Shaping a minibinder against an isochorismatase-like protein

A surface made mostly of loops poses an awkward chemical problem. Exposed backbone and charged side chains lie among greasy ones, so a binder must bury nonpolar surface while replacing the hydrogen bonds that polar groups normally make with water. The target here is such a case, an isochorismatase-like domain-containing protein from Bacteroidota.

Target sequence: MRITKEQLLVIIDPQKDFINPDGAYAKRHSGIRQILECKRKINELLAETPAERLLVIYSDYLPNQFGAGLSMAIPGTSGHQIDIAIQVSHRLIAKTAHSSFSSEEFSSHLEKNNIKELILCGFLAEYCVKQTAIDGLSRGYKVSVLSELTGTGDDVQERKAQALKELQQYPLFSSDHQDFKRSENANSADEV

The binder is a helical miniprotein of 63 residues, initially without a reliably predicted placement on the target.

Starting sequence: MKLTPEQKAAIAKLPPEEQEEFRDLIKQGILTQSMFEFAFENGEDKELPERLKAMIAALRERQ

This is the structural model for those sequences.
């Protein structure tokens, strides 16, 4: 996928508690097949994208941040660990709430590098991805969400569909990045 | 913040001082709608008022 200097690919919450069969999220849902397919495609995207054109946002959550008995992505636990094929060259930035804009480091990185457009993927579609998109759009960024690389539980796919539908009301939003679709179809005889 | 009737009913079961803390966390931008919705939809082993009390306590510590 070609990503310009004014664009940034942002991969949200690719941590074991969100995307691993042994993680906290999988225990509460009837299946995570769509999430695992997103993980596979994200790993392909990592291999094809220059490290300076992407950023991994991950969560540092507190015990019980989402209520008693519901803890996810706590630093020092296995559930906090990144569960995609990152390399040492990849930039990681922590966040403490659903929106990536809860991180001052993220906001500063965008401004320092003159980013004008965010290309979002990751987890969960209706929470961290949606909220990051809304906050980016409200700040004047162009925002696209790679829907095939953005996941949630198999039993709640309607929540993903609704989240993407709500985002379409923003003039600066698009549901997919055109250069991504063009790259995906470049190996197909049906695409000209 | 927009809440469903079910969510409003759950908050109303909290002691009055915790209802005030909930409103204060929202006003300060510390407790967002998405965080509340996630906690509401994904709780496991505890009664809902107990889950909400623990969330309020955790968010206070981050202040």
């Amino acid at each position: 996928m070609r990503i310009t200097k004014e664009q940034l690919l942002v991969i949200i919450d690719p941590q074991k508690d969100f995307i691993n069969p042994d993680g906290a999220y999988a225990k509460r849902h009837s299946g995570i097949r769509q999430i695992l397919e997103c993980k596979r495609k994200i790993n392909e995207l990592l291999a094809e994208t220059p490290a300076e054109r992407l950023l991994v946002i991950y969560s540092d959550y507190l015990p019980n941040q989402f209520g008693a008995g519901l803890s996810m992505a706590i630093p020092g636990t296995s559930g906090h660990q990144i569960d995609i094929a990152i390399q040492v060259s990849h930039r990681l930035i922590a966040k403490t709430a659903h929106s990536s804009f809860s991180s001052e480091e993220f906001s500063s990185h965008l401004e320092k590098n003159n980013i004008k457009e965010l290309i979002l993927c990751g987890f969960l579609a209706e929470y961290c991805v949606k909220q990051t998109a809304i906050d980016g759009l409200s700040r004047g960024y162009k925002v696209s969400v790679l829907s095939e690389l953005t996941g949630t539980g198999d039993d709640v796919q309607e929540r993903k569909a609704q989240a993407l539908k709500e985002l379409q009301q923003y003039p600066l939003f698009s549901s997919d990045h055109q250069d991504f679709k063009r790259s995906e179809n470049a190996n197909s005889a049906d695409e000209v | 913040m927009k809440l469903t009737p079910e969510q409003k009913a759950a908050i109303a079961k909290l002691p009055p001082e915790e209802q005030e803390e909930f409103r204060d966390l929202i006003k300060q931008g510390i407790l967002t709608q998405s965080m509340f919705e996630f906690a509401f939809e994904n709780g496991e082993d505890k009664e809902l008022p107990e889950r909400l009390k623990a969330m309020i306590a955790a968010l206070r510590e981050r202040q």

All structures and effects on binding are computed estimates, plausible but never measured. Each round mutates the parent, meaning the best design so far, and is compared with it.

Round 1. The mutation is N42E, in the binder's third helix, where the asparagine has no contacts that can be assigned with confidence. The modelled interface improves, and the variant becomes the parent. E42 forms salt bridges with target R28 and R159, hydrogen bonds to H29 and rests against L70. A carboxylate probably suits this positively charged corner better than a neutral amide does.

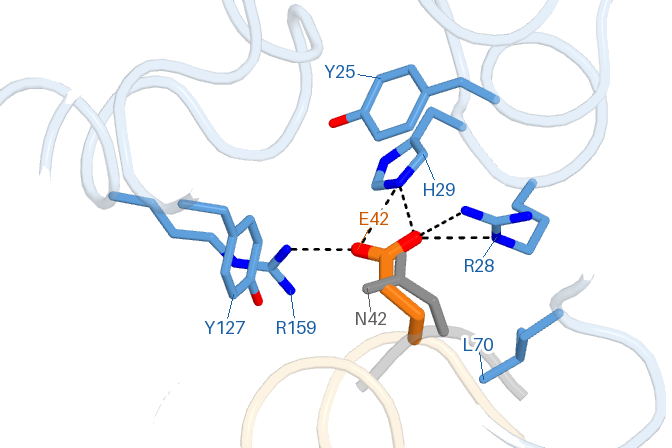
N42E with target R28, H29, L70 and R159, showing the old side chain in gray, the new one in orange and the target's residues in blue. Throughout, dashed lines are the polar contacts of just the one model drawn; some don't hold up in repeat predictions, and the text doesn't count them.

Round 2. R51S and E61K both lie in the fourth helix. R51 lies against target G67, A68 and L70, while E61 makes no lasting contact. The variant ranks far lower and is discarded. Its placement becomes uncertain. Serine may be too short to cover the loop as arginine does, but this pair alone cannot assign the blame.

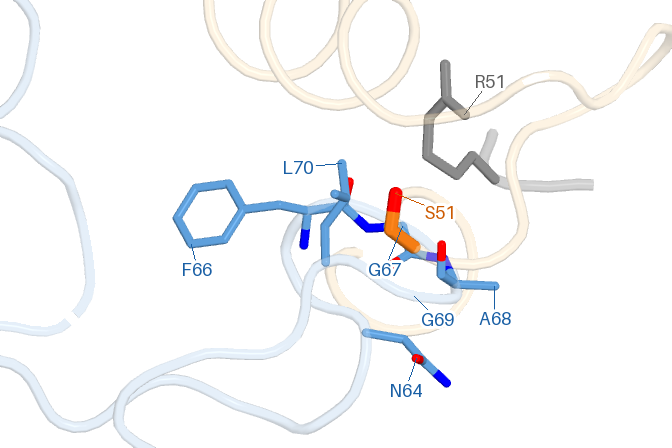
R51S, superimposed on the parent's pose, with target G67, A68 and L70.

Round 3. A39E is combined with E42Q. A39 grazes target F66 and L70, and E42 pairs with the target's arginines. Predicted affinity falls sharply, so the parent stays. No convincing binding mode remains. Glutamine keeps the shape of glutamate without its charge, while E39 brings a charge toward nonpolar side chains, and either could be costly.

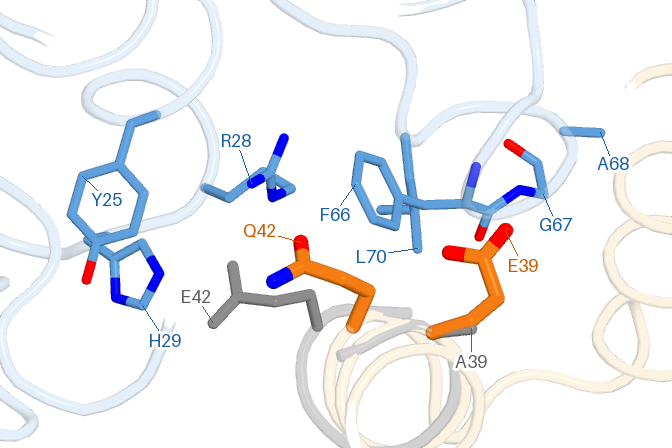
E42Q and A39E, overlaid on the parent's pose, with target R28, H29, F66 and L70.

Round 4. E41I replaces a third-helix glutamate that hydrogen bonds to target Y127. The modelled interface deteriorates and the mutation is dropped. The binder no longer has a well-defined position. Isoleucine's side chain cannot hydrogen bond, which suggests that the polar link to the tyrosine is useful.

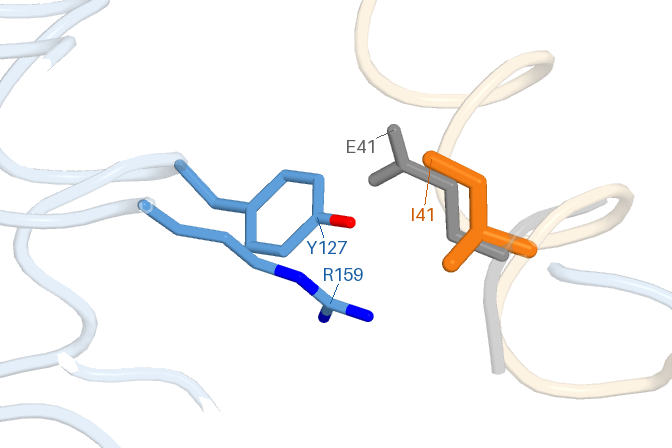
E41I with target Y127 and R159.

Round 5. S34Q comes with E42V. S34, early in the third helix, hydrogen bonds to target H98 and fits against both it and Q131, while E42 makes the salt bridges. This design ranks much lower and is set aside. It cannot be placed reliably. Valine gives up the charge pairing and glutamine may crowd the serine's niche, though their effects cannot be separated.

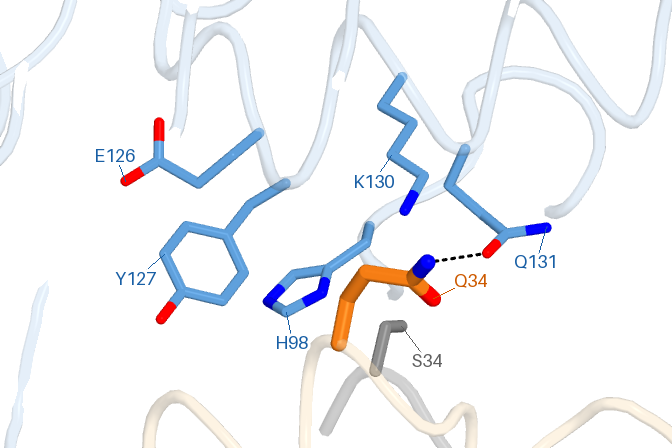
S34Q with target H98, Y127 and Q131.

Round 6. F38Y adds a hydroxyl to a third-helix ring that nestles among target F66, L70, M72, H98 and Y127. Predicted affinity falls steeply, and the parent keeps its phenylalanine. The variant has no dependable pose. A likely reading is that this largely hydrophobic pocket offers the hydroxyl too little room, or no partner to make up for the water it sheds.

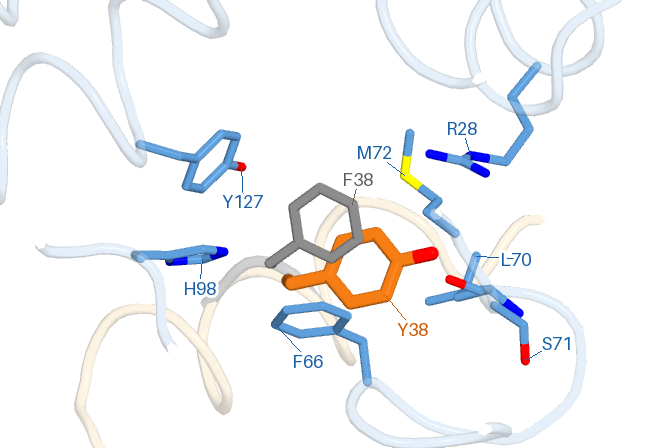
F38Y, laid onto the parent's pose, with target F66, L70, M72, H98 and Y127.

Round 7. P49V, R51N and A58S all alter the fourth helix. P49 has no persistent target contact, R51 covers target G67, A68 and L70, and A58 touches N64. The variant ranks higher, and all three mutations are carried forward. N51 stays against G67 and hydrogen bonds to the backbone of A68. S58 stays against N64 and hydrogen bonds to the backbone of P63. V49 remains off the interface. Small polar side chains plausibly suit the loop's exposed peptide groups, but the gain belongs to the set as a whole.

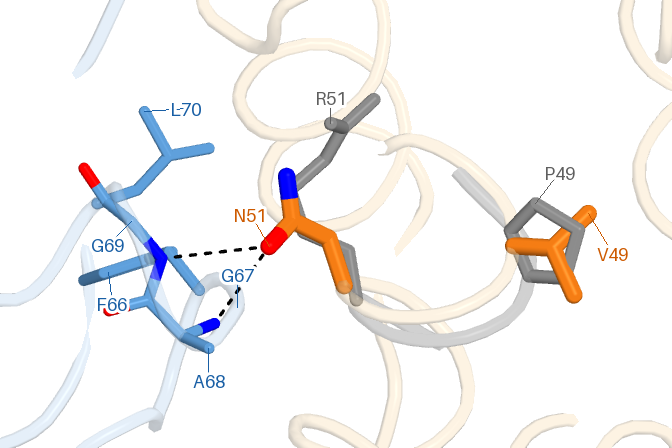
R51N and P49V with target G67, A68 and L70.

Round 8. E37D shortens a third-helix side chain that brushes target Y127, and E61K reverses the charge of one with no regular contact. The modelled interface improves, giving a new parent. D37 still only brushes Y127, and K61 just reaches target L62. Elsewhere, binder S58 gains a hydrogen bond to the backbone of target Q65, and binder R62 gains one to the backbone of D60. The benefit may be indirect, through a better seated fourth helix. Since E61K is tolerated here, R51S becomes the likelier culprit in round 2.

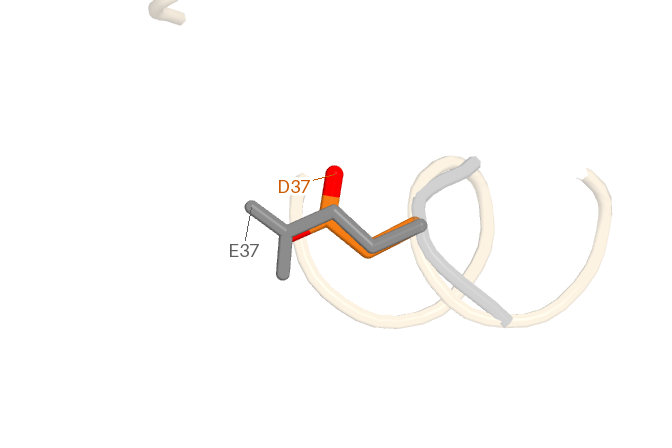
E37D, with no target residue near enough to be drawn.

Round 9. F38Y is tried on the new parent, where F38 contacts target F66, H98 and Y127. The variant ranks far lower and is not kept. Again the placement is lost. The same result in two backgrounds strengthens the inference that the pocket cannot accommodate the hydroxyl.

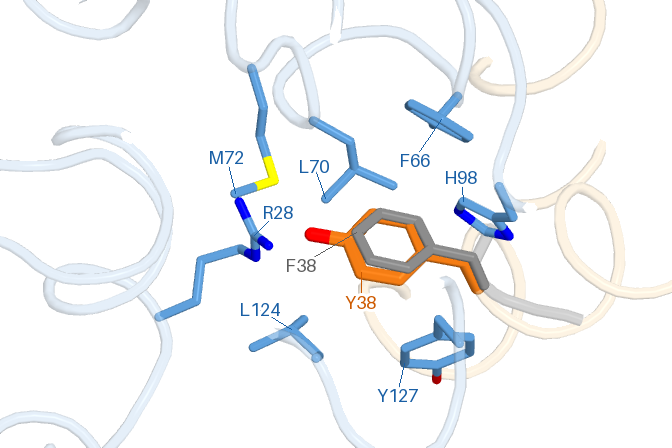
F38Y, overlaid on the parent's pose, with target F66, H98 and Y127.

Round 10. E41P is paired with G43L. E41 hydrogen bonds to target Y127 and, through its backbone, to R159. G43, in the loop after the third helix, lightly touches L70. The modelled interface deteriorates badly, leaving the parent unchanged. No settled pose emerges. Proline removes the carboxylate and can disrupt a helix, while leucine may not adopt the turn that glycine allows, so the binder's own shape could be at fault.

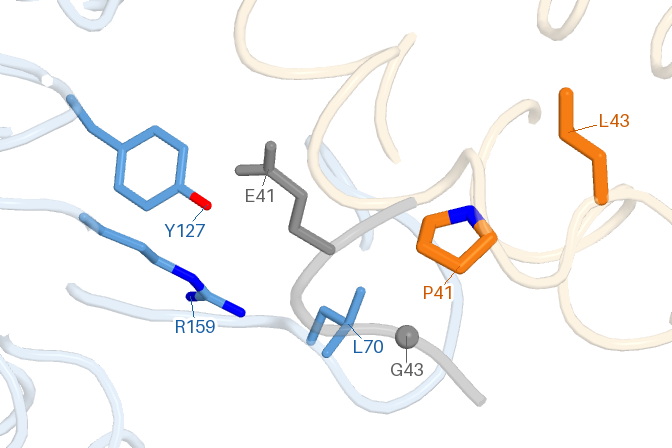
E41P and G43L, superimposed on the parent's pose, with target L70, Y127 and R159.

Round 11. S58A undoes one mutation from round 7. S58 hydrogen bonds to the backbone of target P63 and Q65 and sits against N64. Predicted affinity falls, and the serine is retained. A58 still touches N64 but makes no hydrogen bonds. Because only a hydroxyl has been removed, this is good evidence that its bonding to the loop backbone contributes.

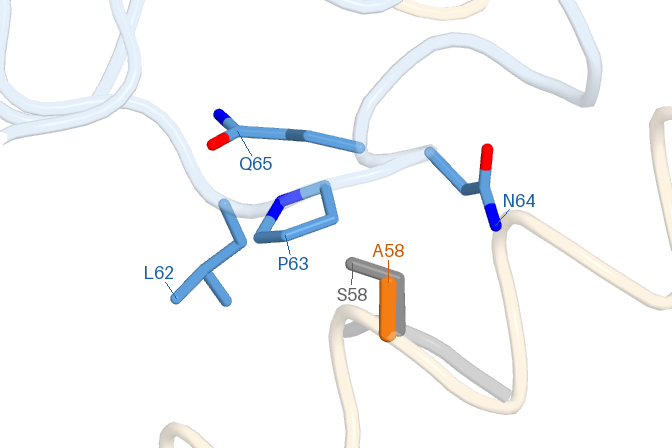
S58A with target P63, N64 and Q65.

Round 12. E42L is made together with G43A. E42 engages target R28, R159, H29 and L70, and G43 skims L70. The design ranks much lower and is abandoned. L42 lies against R28 and L70 without the salt bridges or the H29 hydrogen bond, and A43 still skims L70. Binder M35 gains contact with target A97 and H98, and binder F38 with L124. However, the links from binder E41, A54 and R62 to target R159, G67 and Q65, respectively, disappear. The added packing apparently cannot replace the polar network, although G43A may share the blame.

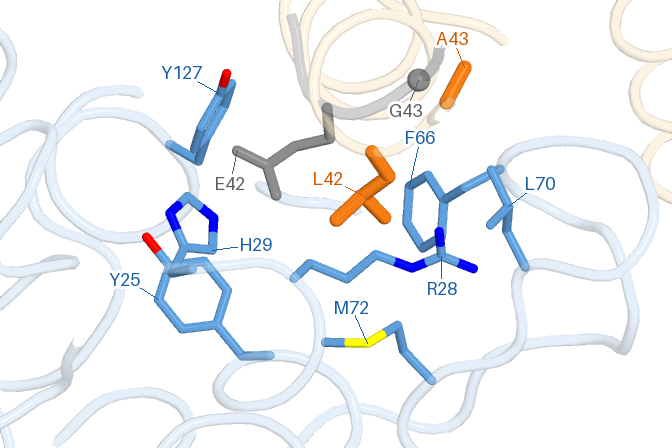
E42L and G43A with target R28, H29 and L70.

Round 13. F36L changes a third-helix residue that has no stable contact with the target. Predicted affinity rises, and this variant takes over as parent. L36 is also off the interface. Binder F38 regains contact with target M72, while binder A54 loses target N64 and binder S58 loses its hydrogen bond to Q65. These mixed shifts do not clearly explain the gain, which may come from packing within the binder.

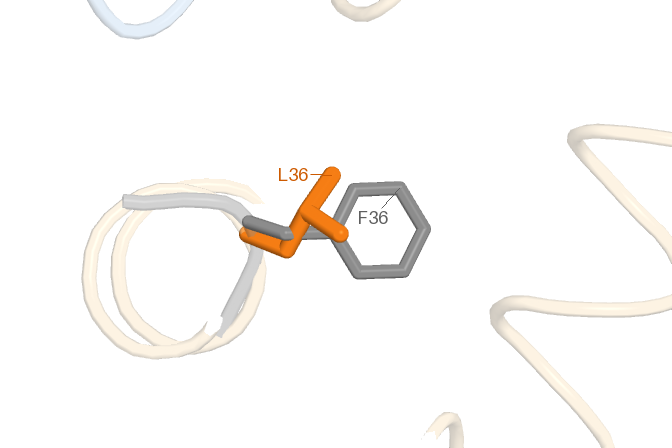
F36L, with no target residue close enough to appear.

Round 14. M35E, E42P and M55I are introduced together. M35, in the third helix, leans on target Q65 and F66, and M55, in the fourth, also meets F66. E42 holds the arginines and H29. The modelled interface deteriorates severely, so none is adopted. The binder's position is unresolved. Possible causes include a charge beside F66, a branched side chain where a flexible one fitted, and a proline in place of the salt bridges.

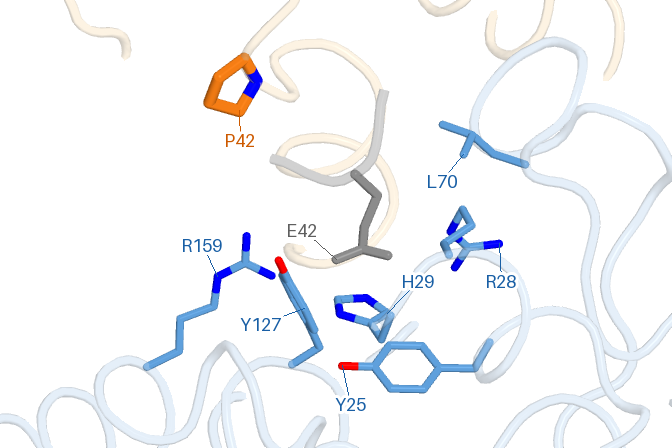
E42P, laid onto the parent's pose, with target R28, H29, L70 and R159.

Round 15. F38E accompanies S58A. F38 sits among target F66, M72, H98 and Y127, while S58 bonds to the P63 backbone and touches N64. The pair ranks far lower and is discarded. No trustworthy pose is found. S58A alone costs less in round 11, so much of the damage probably comes from exchanging a buried ring for a charge.

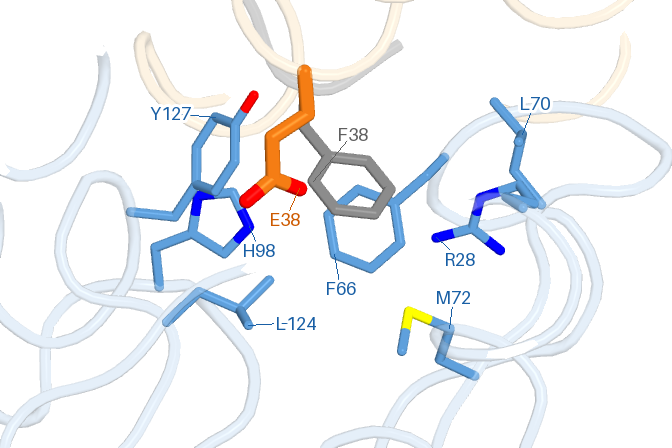
F38E, overlaid on the parent's pose, with target F66, M72, H98 and Y127.

Round 16. S34T adds a methyl group to the serine that hydrogen bonds to target H98 and abuts Q131. Predicted affinity falls markedly, and S34 stays. T34 touches H98 and Y127, but its hydrogen bond goes to Q131 instead. Binder F38 picks up target L70, while binder M35 loses target Q65 and binder R62 loses its bond to the D60 backbone. The niche seems tight enough that a little extra bulk shifts the binder, a reading that also fits S34Q.

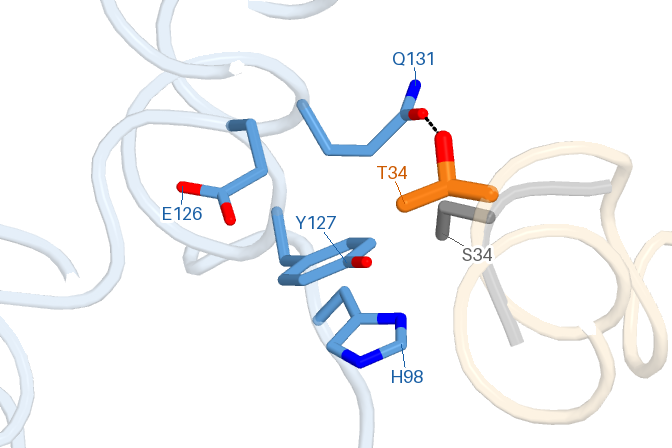
S34T with target H98, Y127 and Q131.

Round 17. M35H and M55G replace the methionines that meet target F66, with M35 also touching Q65. The variant ranks far lower, and the parent stands. Its docking becomes uncertain. Histidine is more polar and less pliable than methionine, and glycine both leaves a gap and weakens a helix. Losing the nonpolar cover over F66 is a plausible cause, though neither mutation is tested alone.

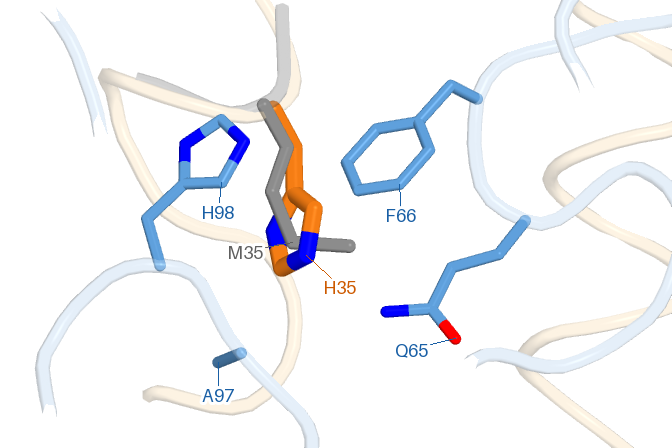
M35H, superimposed on the parent's pose, with target Q65 and F66.

Round 18. E41Y puts an aromatic ring in place of the glutamate that hydrogen bonds to target Y127. The modelled interface deteriorates, so E41 is kept. Y41 makes only glancing contact with Y127 and R159. As with isoleucine, a more hydrophobic side chain seems to offer too little in return for the lost hydrogen bond.

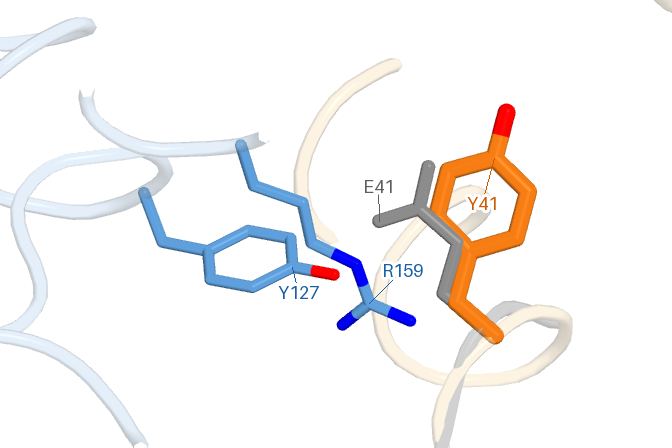
E41Y with target Y127 and R159.

The best design overall is the one from round 13, carrying F36L, E37D, N42E, P49V, R51N, A58S and E61K. It ranks far higher than the start, and its interface is predicted with confidence.

Final sequence: MKLTPEQKAAIAKLPPEEQEEFRDLIKQGILTQSMLDFAFEEGEDKELVENLKAMIASLRKRQ

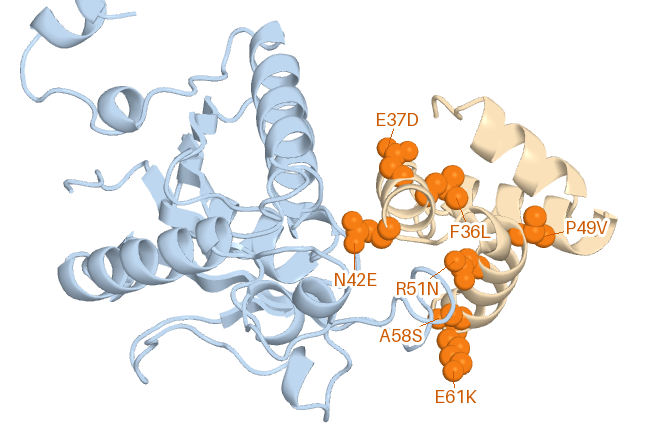
The final complex, with the target in pale blue, the binder in pale orange and the side chains that differ from the start as orange spheres.

The predictions favor a binder whose third helix presents a nonpolar core flanked by well-matched polar groups. Position 38 is best served by phenylalanine, in the pocket of target F66, M72, H98 and Y127, with methionines at 35 and 55 covering F66. Glutamate is preferred at 42, facing target R28, R159 and H29, and at 41, bonding to Y127. Position 34 calls for a serine small enough to fit beside H98.

Along the fourth helix, the predictions favor hydrogen bonding to the target's loop backbone: binder S58 to P63, N51 to A68 and R62 to D60. Of these, only S58 is tested alone. Binder A54 and L59 add packing against target G67 and Q65.

The changes to avoid, on this computed evidence, are a hydroxyl or charge at 38, extra bulk at 34, loss of the hydroxyl at 58, and loss of the carboxylate at 41 or 42. Replacing the methionines or G43, or putting proline into the third helix, also looks risky, though those changes appear only in combinations.